The binder, an antibody Fv, covers a largely acidic surface of the Streptococcus glycine cleavage system H-like protein, where strands with exposed hydrophobic side chains lie between charged loops and a helical patch. All structures and binding outcomes here are computed, and none comes from an experiment.

Target: MAKVANSLLITKEDNLYRISMTPELQDVLGNIAYIDFTEEDNIDVDDSLLNLESSKAVMELTSPLAGTIVSRNDEASANPDLLNQTDASKNWIVLLDNVDQAAFDALDNAKN

Starting design: VH: QVQLQESGPGLVKPSQTLSLTCSFSGFRRSISSFILGWIRQPSGKGLEWLAYILPSDRKYYNPSLKSRLTISKDTSKNQVSLKITSVTAADTAVYFCARDVDQRFAYWGQGTLVTVSS VL: DIQMTQSTSSLSASVGDRVTITCRASQREQNFLAWYQQKPGKAVKLLIYYASELRSGVPSRFSGSGSGTDYTLTISSLQQEDFATYFCQQAIEIPPTFGQGTKLEIK

Predicted starting complex, target first:
């Protein structure tokens, strides 16, 4: 089951919630040259997930959901190009725990 | 209650340096994690973006003013500052600080008027 | 740079009217467009982002639409507090650029 918010893709995987890039966001950004993840594990709605810089823009990406970050895509810090890829195993950002299911259900459904 | 508050000199003489400060309060987190910027508006005219400063301390400037602009921050005071050197009457404007979130200016200050006049 | 054009600099309207404000981008957008409300002496307020997404706390009478180069902000039933200046902004690339504004005045 996939949702979209803040131009990010949100999928539920067991009891965890994966936040990933979308094709629309990737197209707007172009080549991503630099990323900097939040160091905070406990996040509220609209808290920063990462800051990034691309050939076209700078962007602070924020979380559409409150929860606890249990994993970050740390490979992307050394290789930001992973976030430009279509492969879901590469373009993910964080895994969240302790997310309110009702808040997730209220998000818009992803297309396709 | 989230608040951004600009502070500036009001009046500056031509050729001098204009210095502005923005103080942040009411956010649950320090400005160290924010993308912060300055925007100005001359009287009766549109909005003009001036600069960004990122959490990494990387900086971006409006190309038409780049050589005259310096953005900086002091995270211990929750403040961001802008300097504009060699000012002229064209720099007379209301100056806003703002926080950029997801490619939009989600939070703005009320603005501070700076007049450049002899 | 992407230029943003608001062809109407001012509009007159009465409380209760349906109002539409338009914005045109010089290049095709990916719907990364924001709308702002500005009142004298007050902080600028974000209303709409991603062309059509309503910011939390903004009244539902505000809506945004459009795609490509043509975008609109609609106020379905104008209230006294809605008299202000409205700006669009492209949110795709640096430098961020704004429309020149549309001032909404009491008729």
């Amino acid at each position: 089951m996939a949702k979209v918010a803040n131009s990010l893709l949100i999928t539920k995987e067991d009891n965890l919630y994966r936040i990933s890039m979308t094709p629309e966001l990737q197209d707007v950004l172009g080549n991503i040259a630099y990323i900097d993840f939040t160091e905070e594990d406990n996040i509220d709605v609209d808290d920063s997930l990462l800051n990034l810089e691309s050939s076209k823009a700078v962007m602070e990406l924020t979380s559409p959901l409150a929860g606890t970050i249990v994993s970050r895509n740390d490979e992307a810090s050394a290789n930001p190009d992973l976030l430009n890829q279509t492969d879901a195993s590469k373009n993910w950002i964080v895994l969240l725990d302790n997310v309110d299911q009702a808040a997730f259900d209220a998000l818009d459904n992803a297309k396709n | 209650q989230v608040q951004l508050q600009e502070s500036g000199p009001g009046l500056v003489k031509p050729s001098q340096t204009l210095s502005l400060t923005c103080s942040f309060s009411g956010f649950r987190r320090s400005i160290s994690s924010f993308i912060l910027g300055w925007i100005r508006q001359p009287s009766g005219k549109g909005l003009e973006w001036l600069a960004y400063i990122l959490p990494s301390d990387r900086k971006y400037y409006n190309p038409s003013l780049k050589s005259r602009l310096t953005i900086s921050k002091d995270t211990s005071k929750n403040q961001v500052s802008l300097k504009i050197t060699s000012v002229t009457a064209a720099d007379t404007a209301v100056y806003f600080c703002a926080r950029d979130v997801d490619q939009r200016f989600a939070y703005w200050g009320q603005g501070t008027l700076v007049t450049v006049s002899s | 740079d992407i230029q943003m054009t608001q062809s109407t600099s001012s509009l007159s309207a009465s409380v209760g009217d349906r109002v539409t404000i338009t914005c045109r981008a010089s290049q095709r957008e990916q719907n990364f467009l924001a709308w702002y409300q500005q009142k004298p002496g007050k902080a600028v307020k974000l209303l709409i982002y991603y062309a059509s997404e309503l910011r939390s706390g903004v009244p539902s009478r505000f809506s945004g639409s459009g795609s490509g180069t043509d975008y609109t902000l609609t106020i379905s039933s104008l209230q006294q507090e809605d008299f202000a200046t409205y700006f669009c902004q492209q949110a795709i690339e640096i430098p961020p650029t704004f429309g020149q504004g549309t001032k909404l005045e009491i008729k």

H: and L: mark the binder's heavy and light chains, and target residues have no prefix. Numbering is sequential along each chain. The baseline is the best design so far.

## Round 1: H:R58H and L:I92V

Problem: What would you expect from H:R58H together with L:I92V?

Solution: Expect stronger binding, probably; both changes are kept. In CDR-H2, histidine trades arginine's salt bridge to E53 for a hydrogen bond and adds contact with Y34. In CDR-L3, valine only grazes V28, which isoleucine rests against. Neither change can be credited alone.

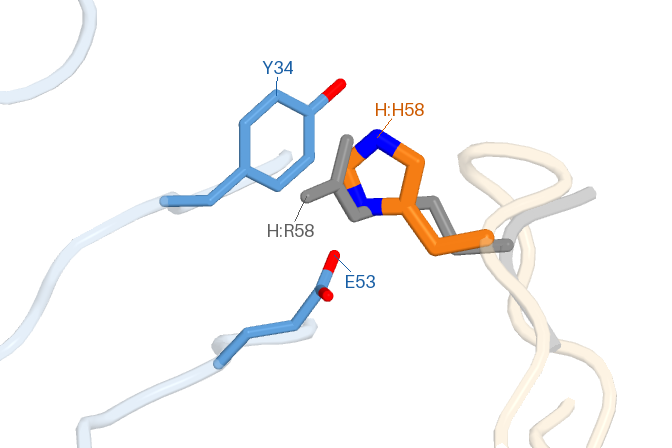
H:R58H beside Y34 and E53, with the old side chain gray, the new one orange and target residues blue. Only one of the repeated predictions is pictured each time, with dashes for its possible hydrogen bonds; some don't hold up in repeat predictions, and the text doesn't count them.

## Round 2: H:Q103G

Problem: Does H:Q103G retain, exceed or fall short of the baseline's binding?

Solution: It is predicted to exceed it, and is kept. Glycine gives up most of glutamine's contact with M59, but L:F32 now meets M59, H:I35 gains a backbone hydrogen bond to E60, and H:R29 lies against D47. Less bulk in CDR-H3 may let neighbouring loops settle closer.

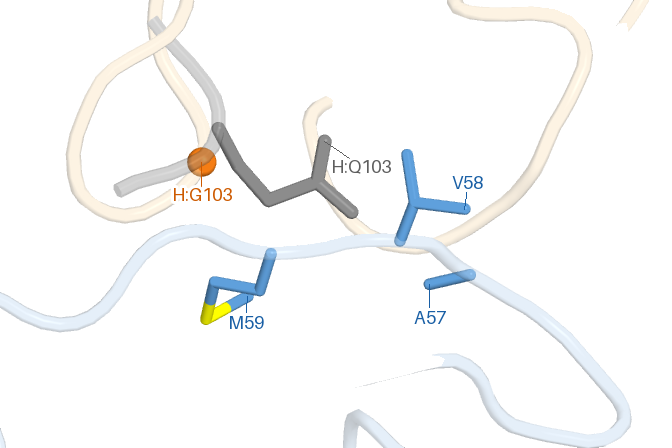
H:Q103G beside A57, V58 and M59.

## Round 3: H:R29H and H:Y60I

Problem: Does the antibody bind better with H:R29H and H:Y60I?

Solution: No, predicted binding is far worse. In the baseline, H:R29 forms salt bridges with E40 and D47, while H:Y60 hydrogen-bonds to E53 and covers V58. The variant cannot be placed reliably on the target, so losing these contacts is only a likely explanation.

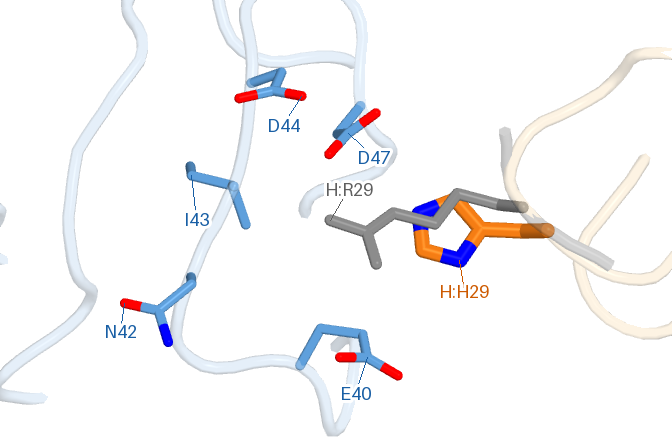
H:R29H near E40, N42 and D47.

## Round 4: L:I94D

Problem: What should happen with L:I94D?

Solution: Expect weaker binding. Aspartate keeps the backbone hydrogen bond with K56 and the contact with A57, but replaces packing against V58 with a hydrogen bond to its backbone. A charged group probably suits this hydrophobic spot poorly.

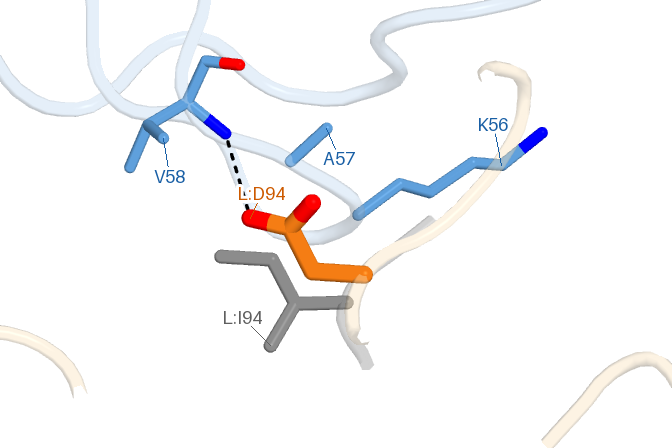
L:I94D beside K56, A57 and V58.

## Round 5: H:R99K and L:Y50S

Problem: Does a variant with H:R99K and L:Y50S match, beat or trail the baseline?

Solution: It trails far behind in predicted binding. Lysine preserves the salt bridge to E60, but serine loses tyrosine's contact with N6 and only brushes S7. Hydrogen bonds from H:R29 to N42 and H:I35 to E60 also disappear. Either change could be responsible.

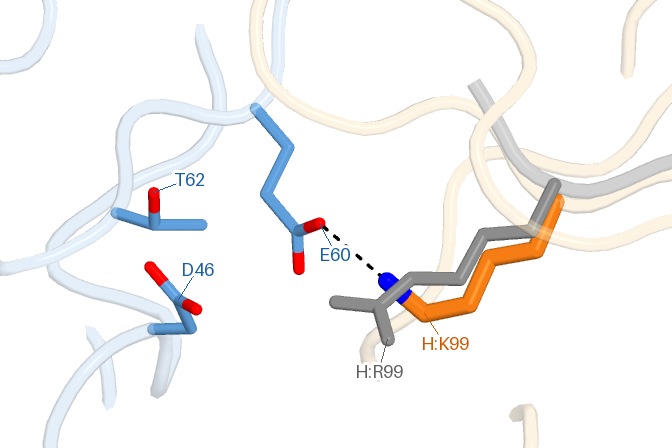
H:R99K near D46, E60 and T62.

## Round 6: H:R28Y

Problem: Does H:R28Y improve binding?

Solution: No, modelled binding is worse. Arginine forms salt bridges with D44 and D47 and hydrogen-bonds to the V45 backbone, whereas tyrosine finds no lasting contact. This acidic loop appears to favor a positive partner.

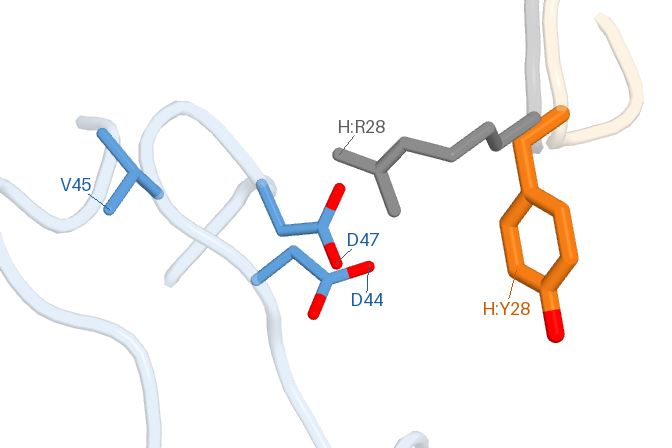
H:R28Y near D44, V45 and D47.

## Round 7: H:F34L

Problem: What would you expect from H:F34L?

Solution: Expect weaker binding, likely. Both residues hardly reach E60, yet neighbouring contacts suffer: H:R28 loses packing with D44, H:R29 its salt bridge to E40, and H:I35 its contact with V58. Phenylalanine may support the shape of CDR-H1.

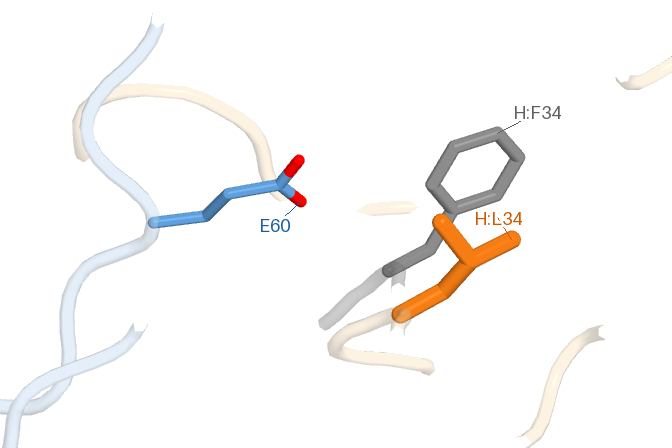
H:F34L near E60.

## Round 8: H:R29K and H:L54V

Problem: With H:R29K and H:L54V, does binding rise, hold or fall?

Solution: It is predicted to hold, and the baseline stays unchanged. Lysine keeps the E40 salt bridge but loses the one to D47 and the hydrogen bond to N42. Valine still touches V58, though not E53. Retaining charge and hydrophobic character may be enough here.

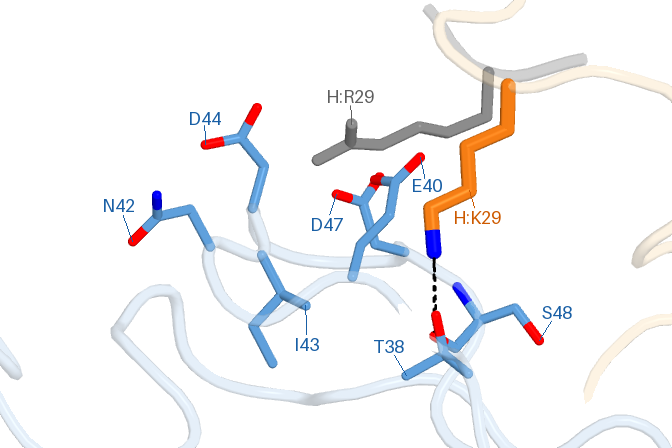
H:R29K near E40, N42 and D47.

## Round 9: H:I35R

Problem: Does the antibody bind better with H:I35R?

Solution: No, the prediction is far worse. Isoleucine lies across V58, M59 and E60, with a backbone hydrogen bond to E60. The arginine variant yields no trustworthy bound structure; a long, charged side chain probably does not fit against this strand.

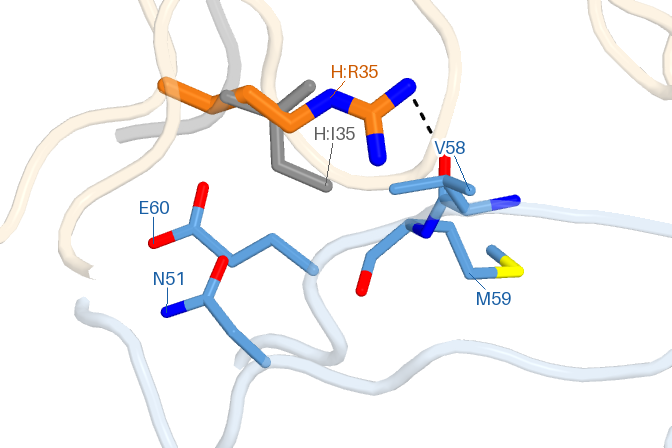
H:I35R beside V58, M59 and E60.

## Round 10: H:P55N and H:R99Y

Problem: What should follow from H:P55N plus H:R99Y?

Solution: Expect far weaker binding. Proline rests against N51 and may stiffen CDR-H2, while arginine makes a salt bridge to E60 that tyrosine cannot. With two changes and no dependable model of the complex, the cause remains uncertain.

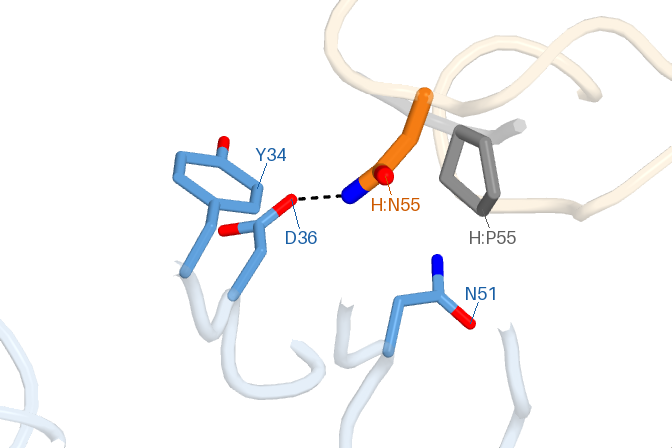
H:P55N near Y34, D36 and N51.

## Round 11: H:Y52W

Problem: Does H:Y52W retain, exceed or fall short of the baseline's binding?

Solution: It is predicted to fall far short. Both rings contact V58, so the local contacts do not explain the drop. Elsewhere, H:R29 loses packing with D47 and H:I35 its hydrogen bond to E60, suggesting that the larger ring shifts the binder.

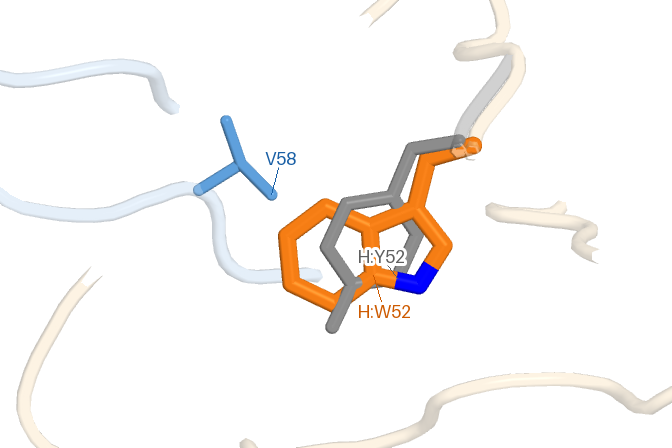
H:Y52W beside V58.

## Round 12: H:H58K

Problem: Is binding better with H:H58K?

Solution: No, computed binding is far worse. Lysine restores a salt bridge to E53 but loses Y34, and H:R29, H:I35 and H:Y60 each lose a contact. Since the original arginine also pairs with E53 without packing against Y34, histidine's fit may matter more than charge.

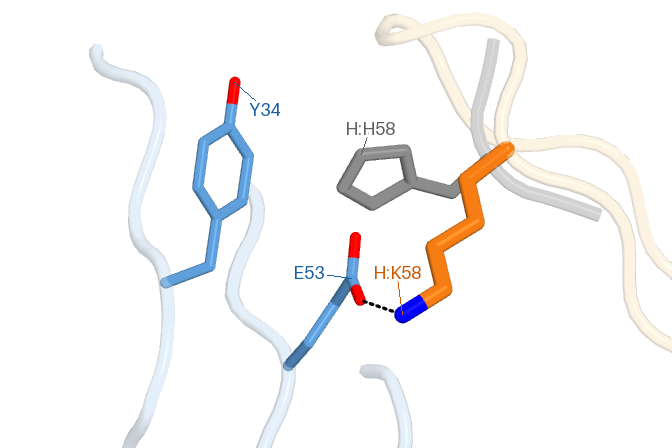
H:H58K beside Y34 and E53.

## Round 13: H:S33N

Problem: What would you expect from H:S33N?

Solution: Expect roughly unchanged binding; serine stays. Both residues merely skim S48, N51 and E60, so the swap appears to gain or lose little.

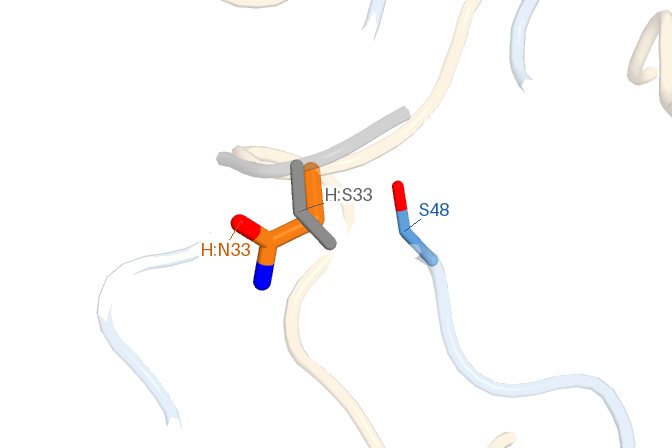
H:S33N near S48.

## Round 14: H:D102N

Problem: Does H:D102N match, beat or trail the baseline?

Solution: It beats it in predicted binding, and is kept. Asparagine preserves the backbone pairing with E60 and both hydrogen bonds to T62, while its packing moves from T62 to N6. Removing a negative charge near an acidic surface plausibly helps.

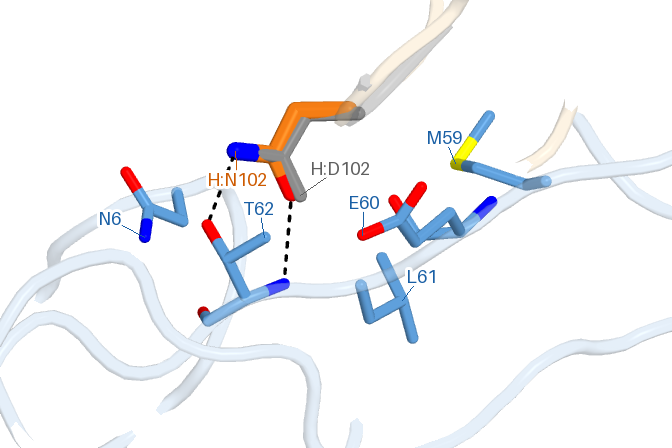
H:D102N beside N6, E60 and T62.

## Round 15: L:Q30S

Problem: Does the antibody bind better with L:Q30S?

Solution: Yes, predicted binding is better, and the change is kept. Glutamine lies against D27 and V28, whereas serine scarcely reaches V28, and H:V101 loses contact with T62. These losses do not explain the gain.

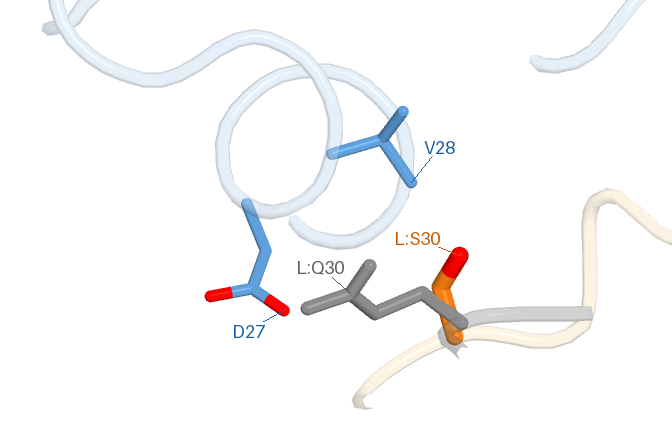
L:Q30S near D27 and V28.

## What the predictions favor

The best design carries H:R58H, H:D102N, H:Q103G, L:Q30S and L:I92V, and is predicted to bind far better than the start.

Final design: VH: QVQLQESGPGLVKPSQTLSLTCSFSGFRRSISSFILGWIRQPSGKGLEWLAYILPSDHKYYNPSLKSRLTISKDTSKNQVSLKITSVTAADTAVYFCARDVNGRFAYWGQGTLVTVSS VL: DIQMTQSTSSLSASVGDRVTITCRASQRESNFLAWYQQKPGKAVKLLIYYASELRSGVPSRFSGSGSGTDYTLTISSLQQEDFATYFCQQAVEIPPTFGQGTKLEIK

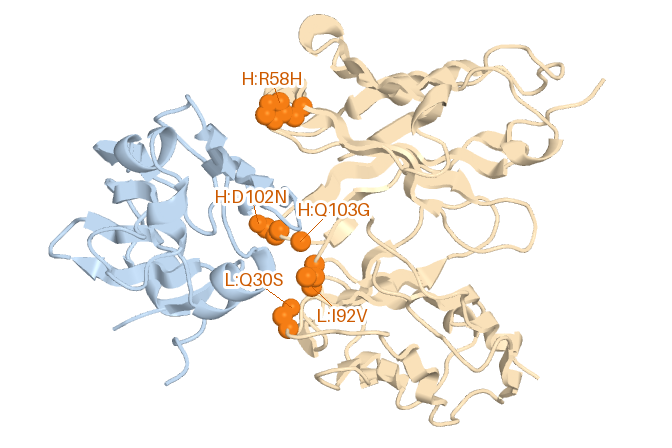
The final complex, with the target pale blue, the binder pale orange and changed side chains as orange spheres.

The predictions favor hydrophobic cover around V58 from H:I35, H:Y52, H:L54, H:Y60 and L:I94, with L:F32 over V28 and M59. Backbone hydrogen bonds from H:I35 and H:N102 to E60, and from L:I94 to K56, anchor this stretch. Positive side chains suit H:28 and H:29, facing the acidic loop, and H:99, facing E60. Histidine is preferred at H:58, a neutral amide at H:102, and small residues at H:103 and L:30.

They disfavor charge at H:35 or L:94, lysine at H:58, a larger ring at H:52, and giving up H:R28 or the supporting H:F34. Replacing H:P55, H:Y60, H:R99 or L:Y50, or placing histidine at H:29, also looks risky, though that evidence comes only from paired changes.